# Substitutions in a minibinder against a PTS EIIA type-1 domain

The target is a PTS EIIA type-1 domain-containing protein from Peptostreptococcaceae.

Target sequence: MFPIFKKKKKQEVITSCISGKIVPIEKVNDGVFSAKILGEGVGIYPHEEIVLSPCDGEIVSVMQETKHAIGIKTSNNMEILIHVGINTVSMKGLGFDIFVKEGDKVSKGDKLISFSRTLIKDNNLDDVVIMVVTNSDQFENIDFKTDIDEVSNDTIILSLDNK

Starting minibinder sequence: HLDNLVPVEIEKMSTNSIEIYDGLYEKDGAEVTIRAARKKGAPVFHVLSARLRDASGKYTPLDVPGVTIPVPGTEEALVDAMRRTSEELVRRL

Backbone model:
């Protein structure tokens, strides 16, 4: 008789992509991200100007011209959209740099986007950094940890069992 | 009032789960930017953001909550629908 081992699968962990004040996505006040139309997520009001990868993964999409958004896919097929600011597309990439391209493999902590908080504010825009799991419906119990007031790039904000 | 906006820049971001279209439209020195997105398979795009920059360079955010665009049959039709939506949002000012 072979014993059946039920191993608890290693948790997949997602850290904050930037140091700042984390809020539930509902509190971002944009009307669309906050309504979770693109999935479950958080906003981080940044203390810094550099977005780092929240996980190991592959870059699956980049806004090449406007440079304010990227998509990352993890090994368990979680798709994470990172979006810098609200209405920041209107800056036409000014004040932004992207350090990755579609197809790149990244590790947690790799530099992804730099942005100028001063320039975003000078354009009368919100510099909140948005992280959304765009395929949230494929995972049970997406539960971002937003009870913490302040986060850093080492702060775990999402843990998933089952992969 | 801005009629007959001209598309200047259209950029698409697509993953396995979402599509995002950014549009920049211009007329007479004014600009409208509009972002529409959907989960793949959804019957509508939602307008995520829109903003007018008038000819003097003044920015006015446009009121987008609840604004949708039915998924049309072609990308060209979507660009045109985003243009018309941009014109309507400006008229609401």
């Amino acid at each position: 008789m072979f014993p059946i081992f039920k191993k608890k699968k290693k948790q997949e962990v997602i850290t904050s992509c930037i140091s700042g004040k984390i809020v539930p996505i509902e509190k971002v006040n944009d009307g669309v991200f906050s309504a979770k139309i693109l999935g479950e997520g958080v906003g981080i009001y940044p203390h810094e100007e550099i977005v780092l990868s929240p996980c190991d993964g592959e870059i699956v999409s980049v806004m090449q011209e406007t440079k304010h958004a990227i998509g990352i896919k993890t090994s368990n097929n979680m798709e994470i959209l990172i979006h810098v600011g609200i209405n920041t597309v209107s800056m036409k990439g000014l004040g932004f740099d992207i350090f990755v391209k579609e197809g790149d493999k990244v590790s947690k902590g790799d530099k992804l986007i730099s942005f100028s908080r001063t320039l975003i504010k000078d354009n009368n825009l919100d510099d909140v950094v948005i992280m959304v799991v765009t395929n949230s419906d494929q995972f049970e119990n997406i539960d971002f940890k937003t009870d913490i007031d302040e986060v850093s790039n080492d702060t775990i904000i999402l843990s998933l069992d089952n992969k | 009032h801005l009629d007959n906006l001209v598309p200047v820049e259209i950029e698409k971001m697509s993953t396995n789960s979402i599509e995002i279209y950014d549009g920049l439209y211009e007329k007479d020195g004014a600009e409208v930017t509009i972002r529409a997105a959907r989960k793949k398979g959804a019957p509508v795009f939602h307008v995520l953001s829109a903003r007018l920059r008038d000819a003097s360079g003044k920015y006015t955010p446009l009121d987008v909550p609840g604004v949708t665009i039915p998924v049309p049959g072609t990308e060209e039709a979507l660009v045109d629908a985003m243009r018309r939506t941009s014109e309507e949002l400006v008229r609401r000012l």

All structures and effects on binding described here come from calculation, not experiment.

## R35K+K39R

The first variant, R35K+K39R, has a much higher predicted affinity than the starting design. Both positions lie on the binder's third strand. R35 hydrogen-bonds to target H68 and H83; K35 keeps the bond to H68 and rests against target H83 and V89. At position 39, arginine preserves lysine's contact with target L38 and adds a salt bridge to target D137, probably helped by its longer reach. The bridge is a plausible source of the gain, although the two substitutions are not separated. This variant becomes the current lead.

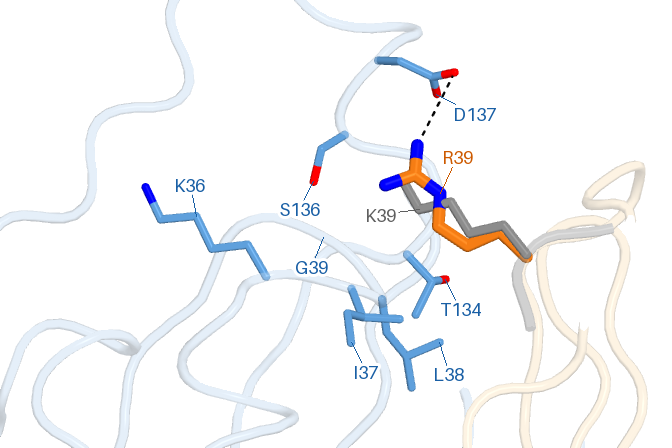
K39R beside target L38, T134 and D137, with the old side chain gray, the new one orange and target residues blue. In every panel, a dashed line is a polar contact in that particular model; the text follows the consensus of the predictions, so the two can differ.

## A37V

A37V, on the same strand, is favored by the calculation. Alanine and valine both contact target L38, but valine's two extra methyl groups may cover the leucine more fully, and its branched side chain suits a β-strand. Nearby, binder K35 gains a hydrogen bond to target H83. V37 is carried forward in the current lead.

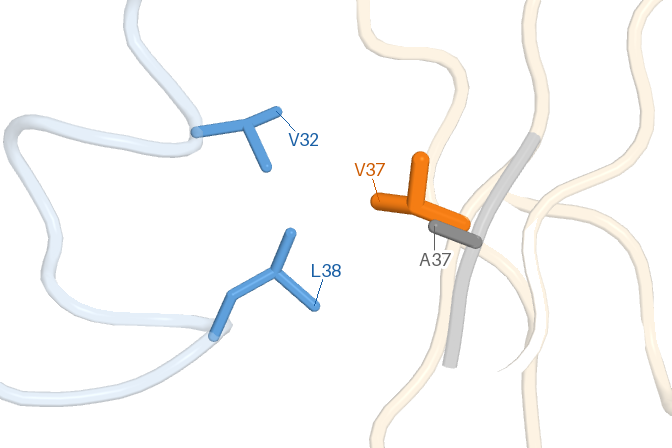
A37V with target V32 and L38.

## E11R+S17V

Predicted affinity falls sharply with E11R+S17V. On the binder's first strand, E11 hydrogen-bonds to the backbone of target Q64, E65 and T66 and to the T66 side chain. R11 trades this network for a salt bridge with target E65. In the following loop, binder S17 hydrogen-bonds to target E79 and T134, whereas V17 merely touches T134. Either loss could be responsible, and the new charge pair apparently cannot compensate.

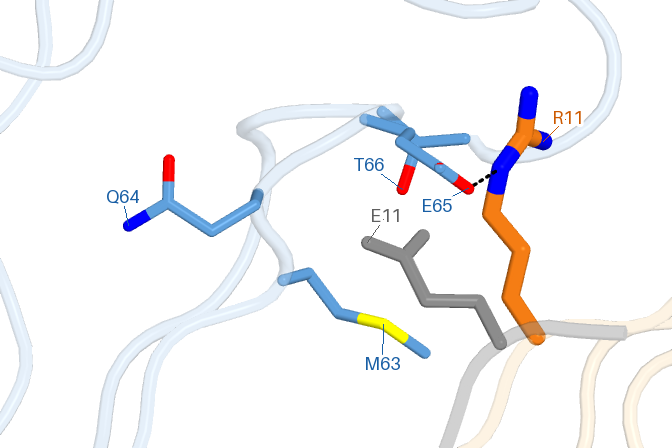
E11R with target M63, Q64, E65 and T66.

## R38I

R38I is predicted to be deleterious. This third-strand position only grazes target L38 with either side chain, so direct contacts do not explain the result. The effect may be indirect: binder K35 loses its bond to target H83, and binder M13 its contact with target V62. The current lead retains R38.

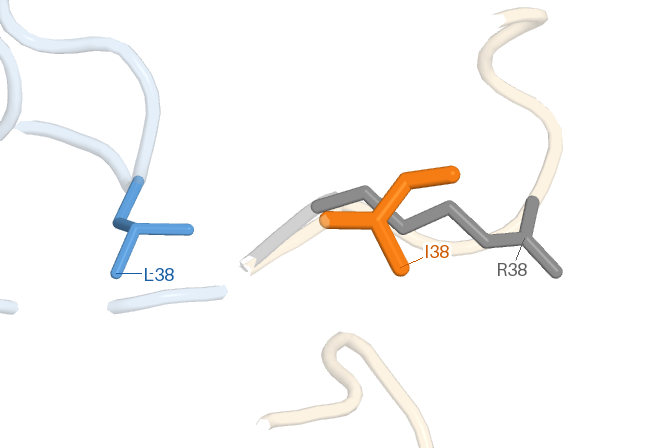
R38I next to target L38.

## T15I+K35L

The calculation strongly disfavors T15I+K35L. In the binder's loop, T15 touches target V60 and hydrogen-bonds to target E79. I15 lacks the hydroxyl and lies against target G71 and L81 instead, while neighboring binder S17 loses its hold on target T134 and N135. L35 cannot hydrogen-bond to target H68 and H83 and makes only a glancing contact with target V32. Both substitutions remove polar partners from the interface, and their costs cannot be told apart.

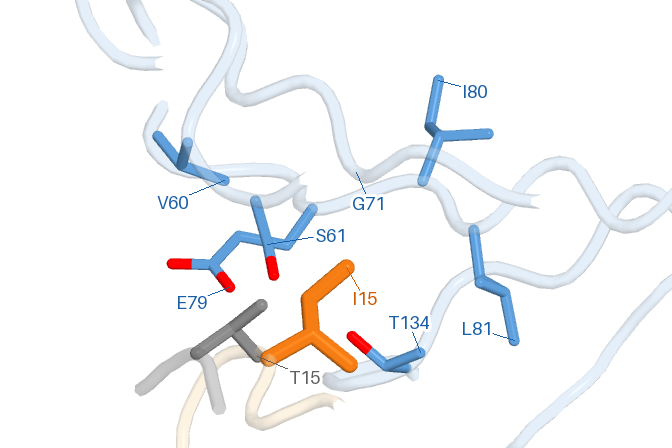
T15I among target V60, G71, E79 and L81.

## K35R+R39K

K35R+R39K, which restores two starting residues while keeping V37, gives a much lower predicted affinity. Binder R35 still bonds to both target histidines, H68 and H83. K39 keeps contact with target L38 and a hydrogen bond to the backbone of target T134, but loses the salt bridge to D137. This mirrors the first variant and again points toward the bridge, though arginine at position 35 may carry its own penalty.

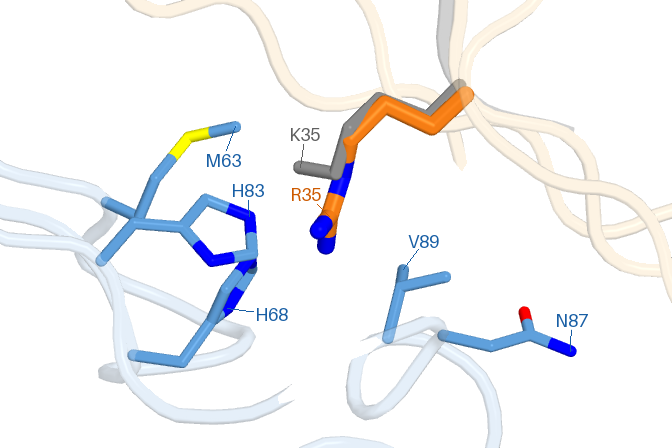
K35R with target H68, H83 and V89.

## L48M

L48M, on the binder's fourth strand, is predicted to be neutral. Methionine lies against target V32 and F33 just as leucine does, suggesting that this hydrophobic patch accepts more than one shape. L48 stays in the current lead.

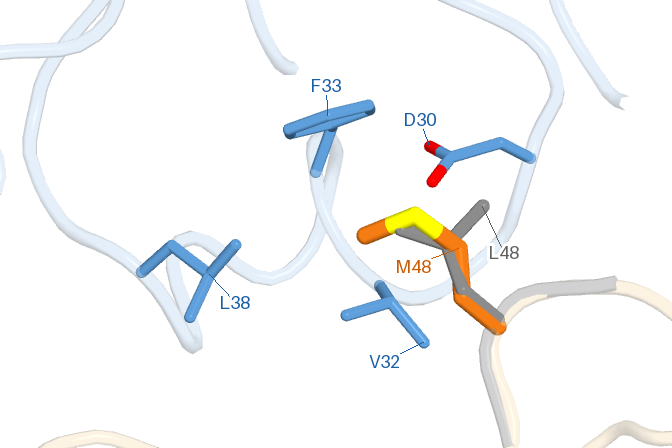
L48M against target V32 and F33.

## E11V+Y59F

E11V+Y59F is predicted to be highly deleterious. Binder V11 still contacts target M63 and E65 but forms none of glutamate's hydrogen bonds to the target's 64–66 loop. Position 59, on the fifth strand, only brushes target N123 as either tyrosine or phenylalanine. E11V is therefore the likelier cause. A carboxylate is well suited to accepting bonds from backbone amides, and both variants that remove this one fare badly, although each carries a second substitution.

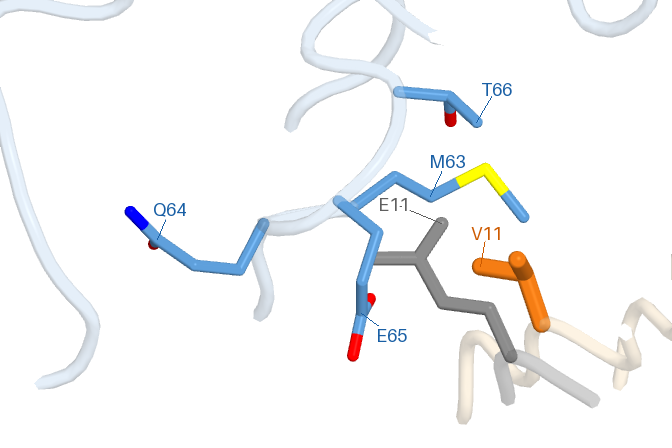
E11V with target M63, Q64, E65 and T66.

## D22F

With D22F, predicted affinity is much lower. D22, on the binder's second strand, sits against target V89, yet the more hydrophobic F22 finds no consistent partner. Binder S17 also loses close contact with target T134 and N135, and binder I18 with target L81. These distant losses suggest that the ring is too bulky for the site and disturbs how the binder seats.

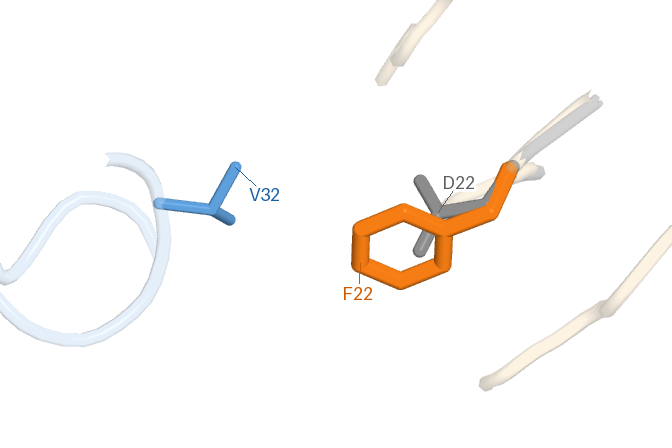
D22F near target V32, with the old binder superimposed on the new pose.

## R38L+L48A

The calculation is essentially indifferent to R38L+L48A. Leucine at binder position 38, like arginine, scarcely reaches target L38. Binder A48 keeps contact with target V32 but no longer reaches F33. That contact may be dispensable, or its loss may be offset by new ones, including backbone hydrogen bonds from binder S14 and N16 to target S61 and E79. Neither substitution is kept.

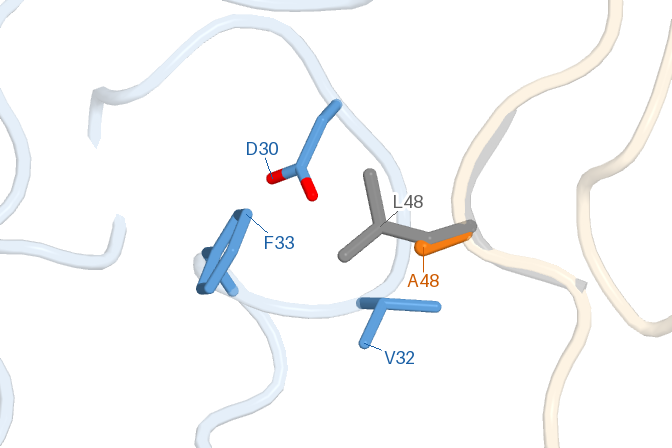
L48A with target D30, V32 and F33.

## R39Y

R39Y is strongly disfavored by the calculation. Binder R39 touches target L38, bonds to the T134 backbone and pairs with D137. Tyrosine gives up all three to lean on target I37 and bond to its backbone. This single substitution shows that position 39 matters in its own right. Together with the lysine variants, it suggests a need for a positive group that can reach target D137.

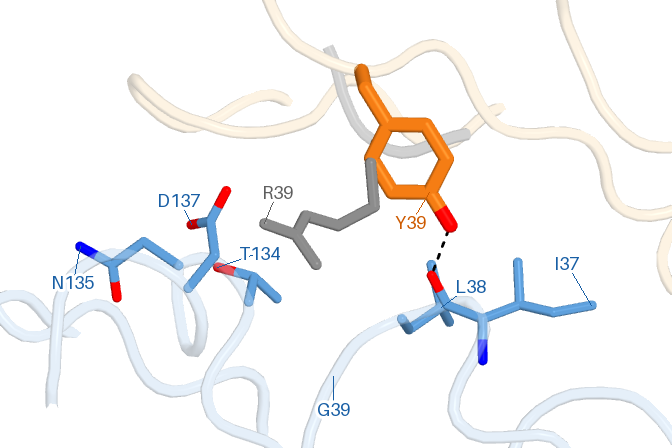
R39Y with target I37, L38, T134 and D137.

## R51M

Predicted affinity is about the same with R51M. On the fourth strand, binder R51 contacts target N87, S90 and L125 and hydrogen-bonds to S90 and the N123 backbone. Methionine retains only the contacts with N87 and S90. The lost bonds seem to contribute little, perhaps because water satisfies these groups about as well. The current lead keeps R51.

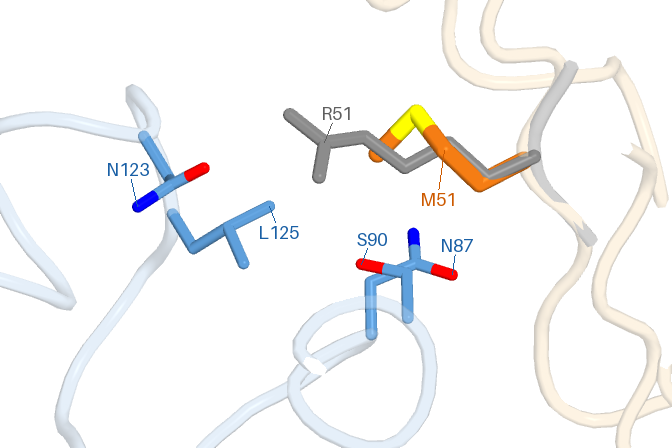
R51M with target N87, S90, N123 and L125.

## H46I

H46I is predicted to be markedly deleterious. Binder H46, also on the fourth strand, rests against target V32 and I37, while isoleucine makes no lasting contact with the target. Although both partners are hydrophobic, the reach and flat shape of the imidazole ring apparently matter more than added hydrophobicity.

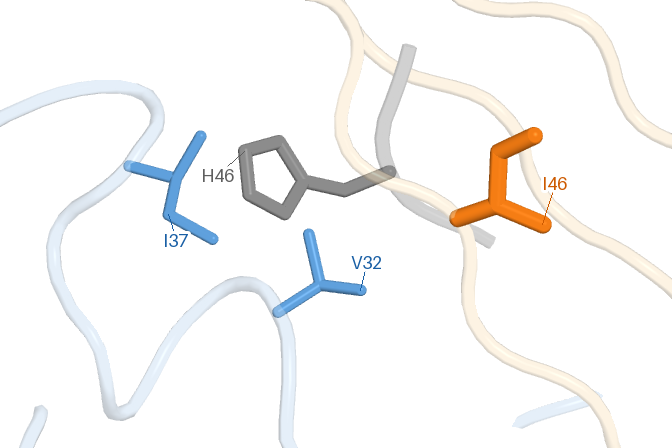
H46I near target V32 and I37.

## K35E

K35E raises predicted affinity. Despite the reversed charge, glutamate makes the same contacts as lysine: hydrogen bonds to target H68 and H83, and packing against H83 and V89. Histidine can donate or accept hydrogen bonds, and a carboxylate may be the better partner here, particularly if either ring is partly protonated. Binder S14 and N16 also gain bonds to target S61 and E79, but similar bonds appear in disfavored variants and are unlikely to be the whole explanation. E35 joins the current lead.

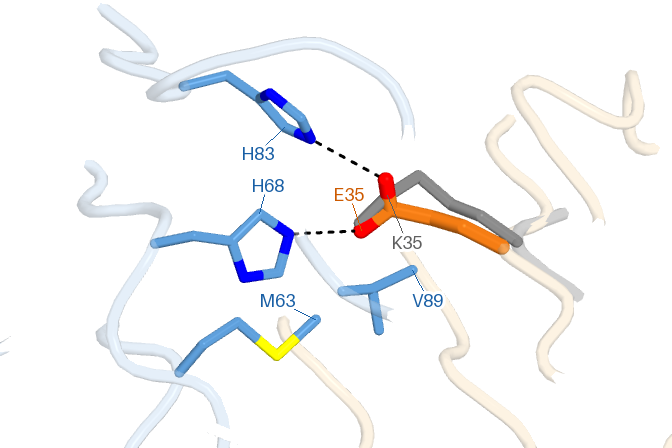
K35E with target H68, H83 and V89.

## V47H+L48A

The calculation disfavors V47H+L48A. Binder position 47 has only marginal contact with target V32 before and after. In the current lead, L48 contacts target V32, F33 and H83, and alanine keeps only V32. Because L48A was tolerated alongside R38L, the cost may come from H47, or from losing an H83 contact that leucine did not make in the earlier lead. Neither substitution is adopted.

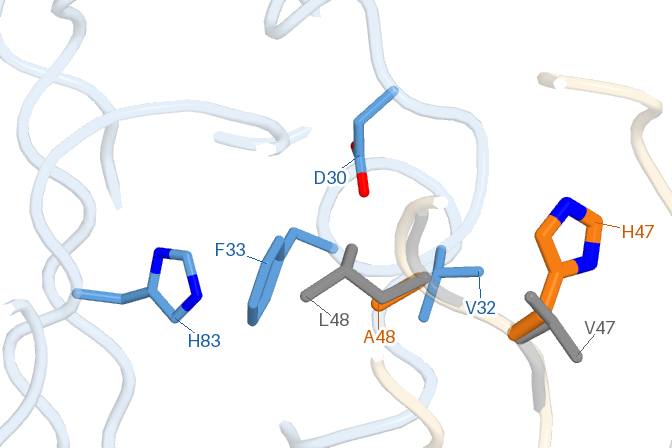
V47H+L48A with target V32, F33 and H83.

## The final design

The best design overall is the K35E variant, which differs from the start by R35E+A37V+K39R. Its predicted affinity is much higher than the starting design's, and its interface is modelled with confidence.

Final sequence: HLDNLVPVEIEKMSTNSIEIYDGLYEKDGAEVTIEAVRRKGAPVFHVLSARLRDASGKYTPLDVPGVTIPVPGTEEALVDAMRRTSEELVRRL

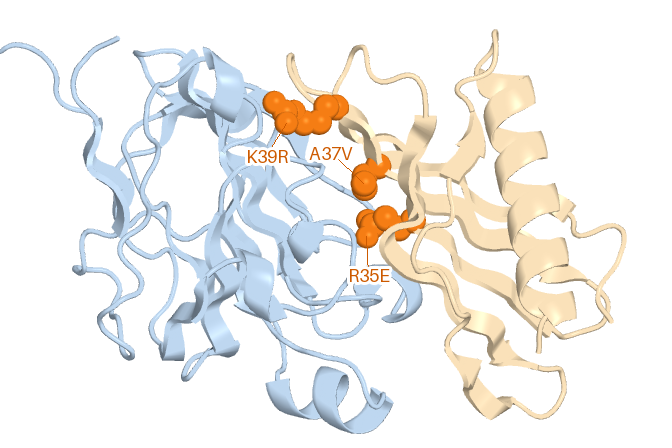
The final complex, with the target pale blue, the binder pale orange and the side chains that differ from the start as orange spheres.

## What the target asks of a binder

On the binder's third strand, the predictions favor glutamate at 35 to hydrogen-bond with target H68 and H83, valine at 37 against target L38, and arginine at 39 to reach target D137. They also favor keeping a small residue such as aspartate at 22, near target V89, and histidine at 46, against target V32 and I37. Paired substitutions suggest, less directly, that E11 should remain to bond with the target's 64–66 loop, and T15 and S17 to offer hydroxyls to target E79.

Binder positions 48 and 51 are more permissive, each accepting methionine. The changes to avoid are an aromatic ring at 22 or 39, isoleucine at 38 or 46, and hydrophobic replacements for the polar residues at 11, 15, 17 and 35. Across these calculations, added hydrophobicity helps only at position 37, where it modestly enlarges a side chain already touching a nonpolar partner.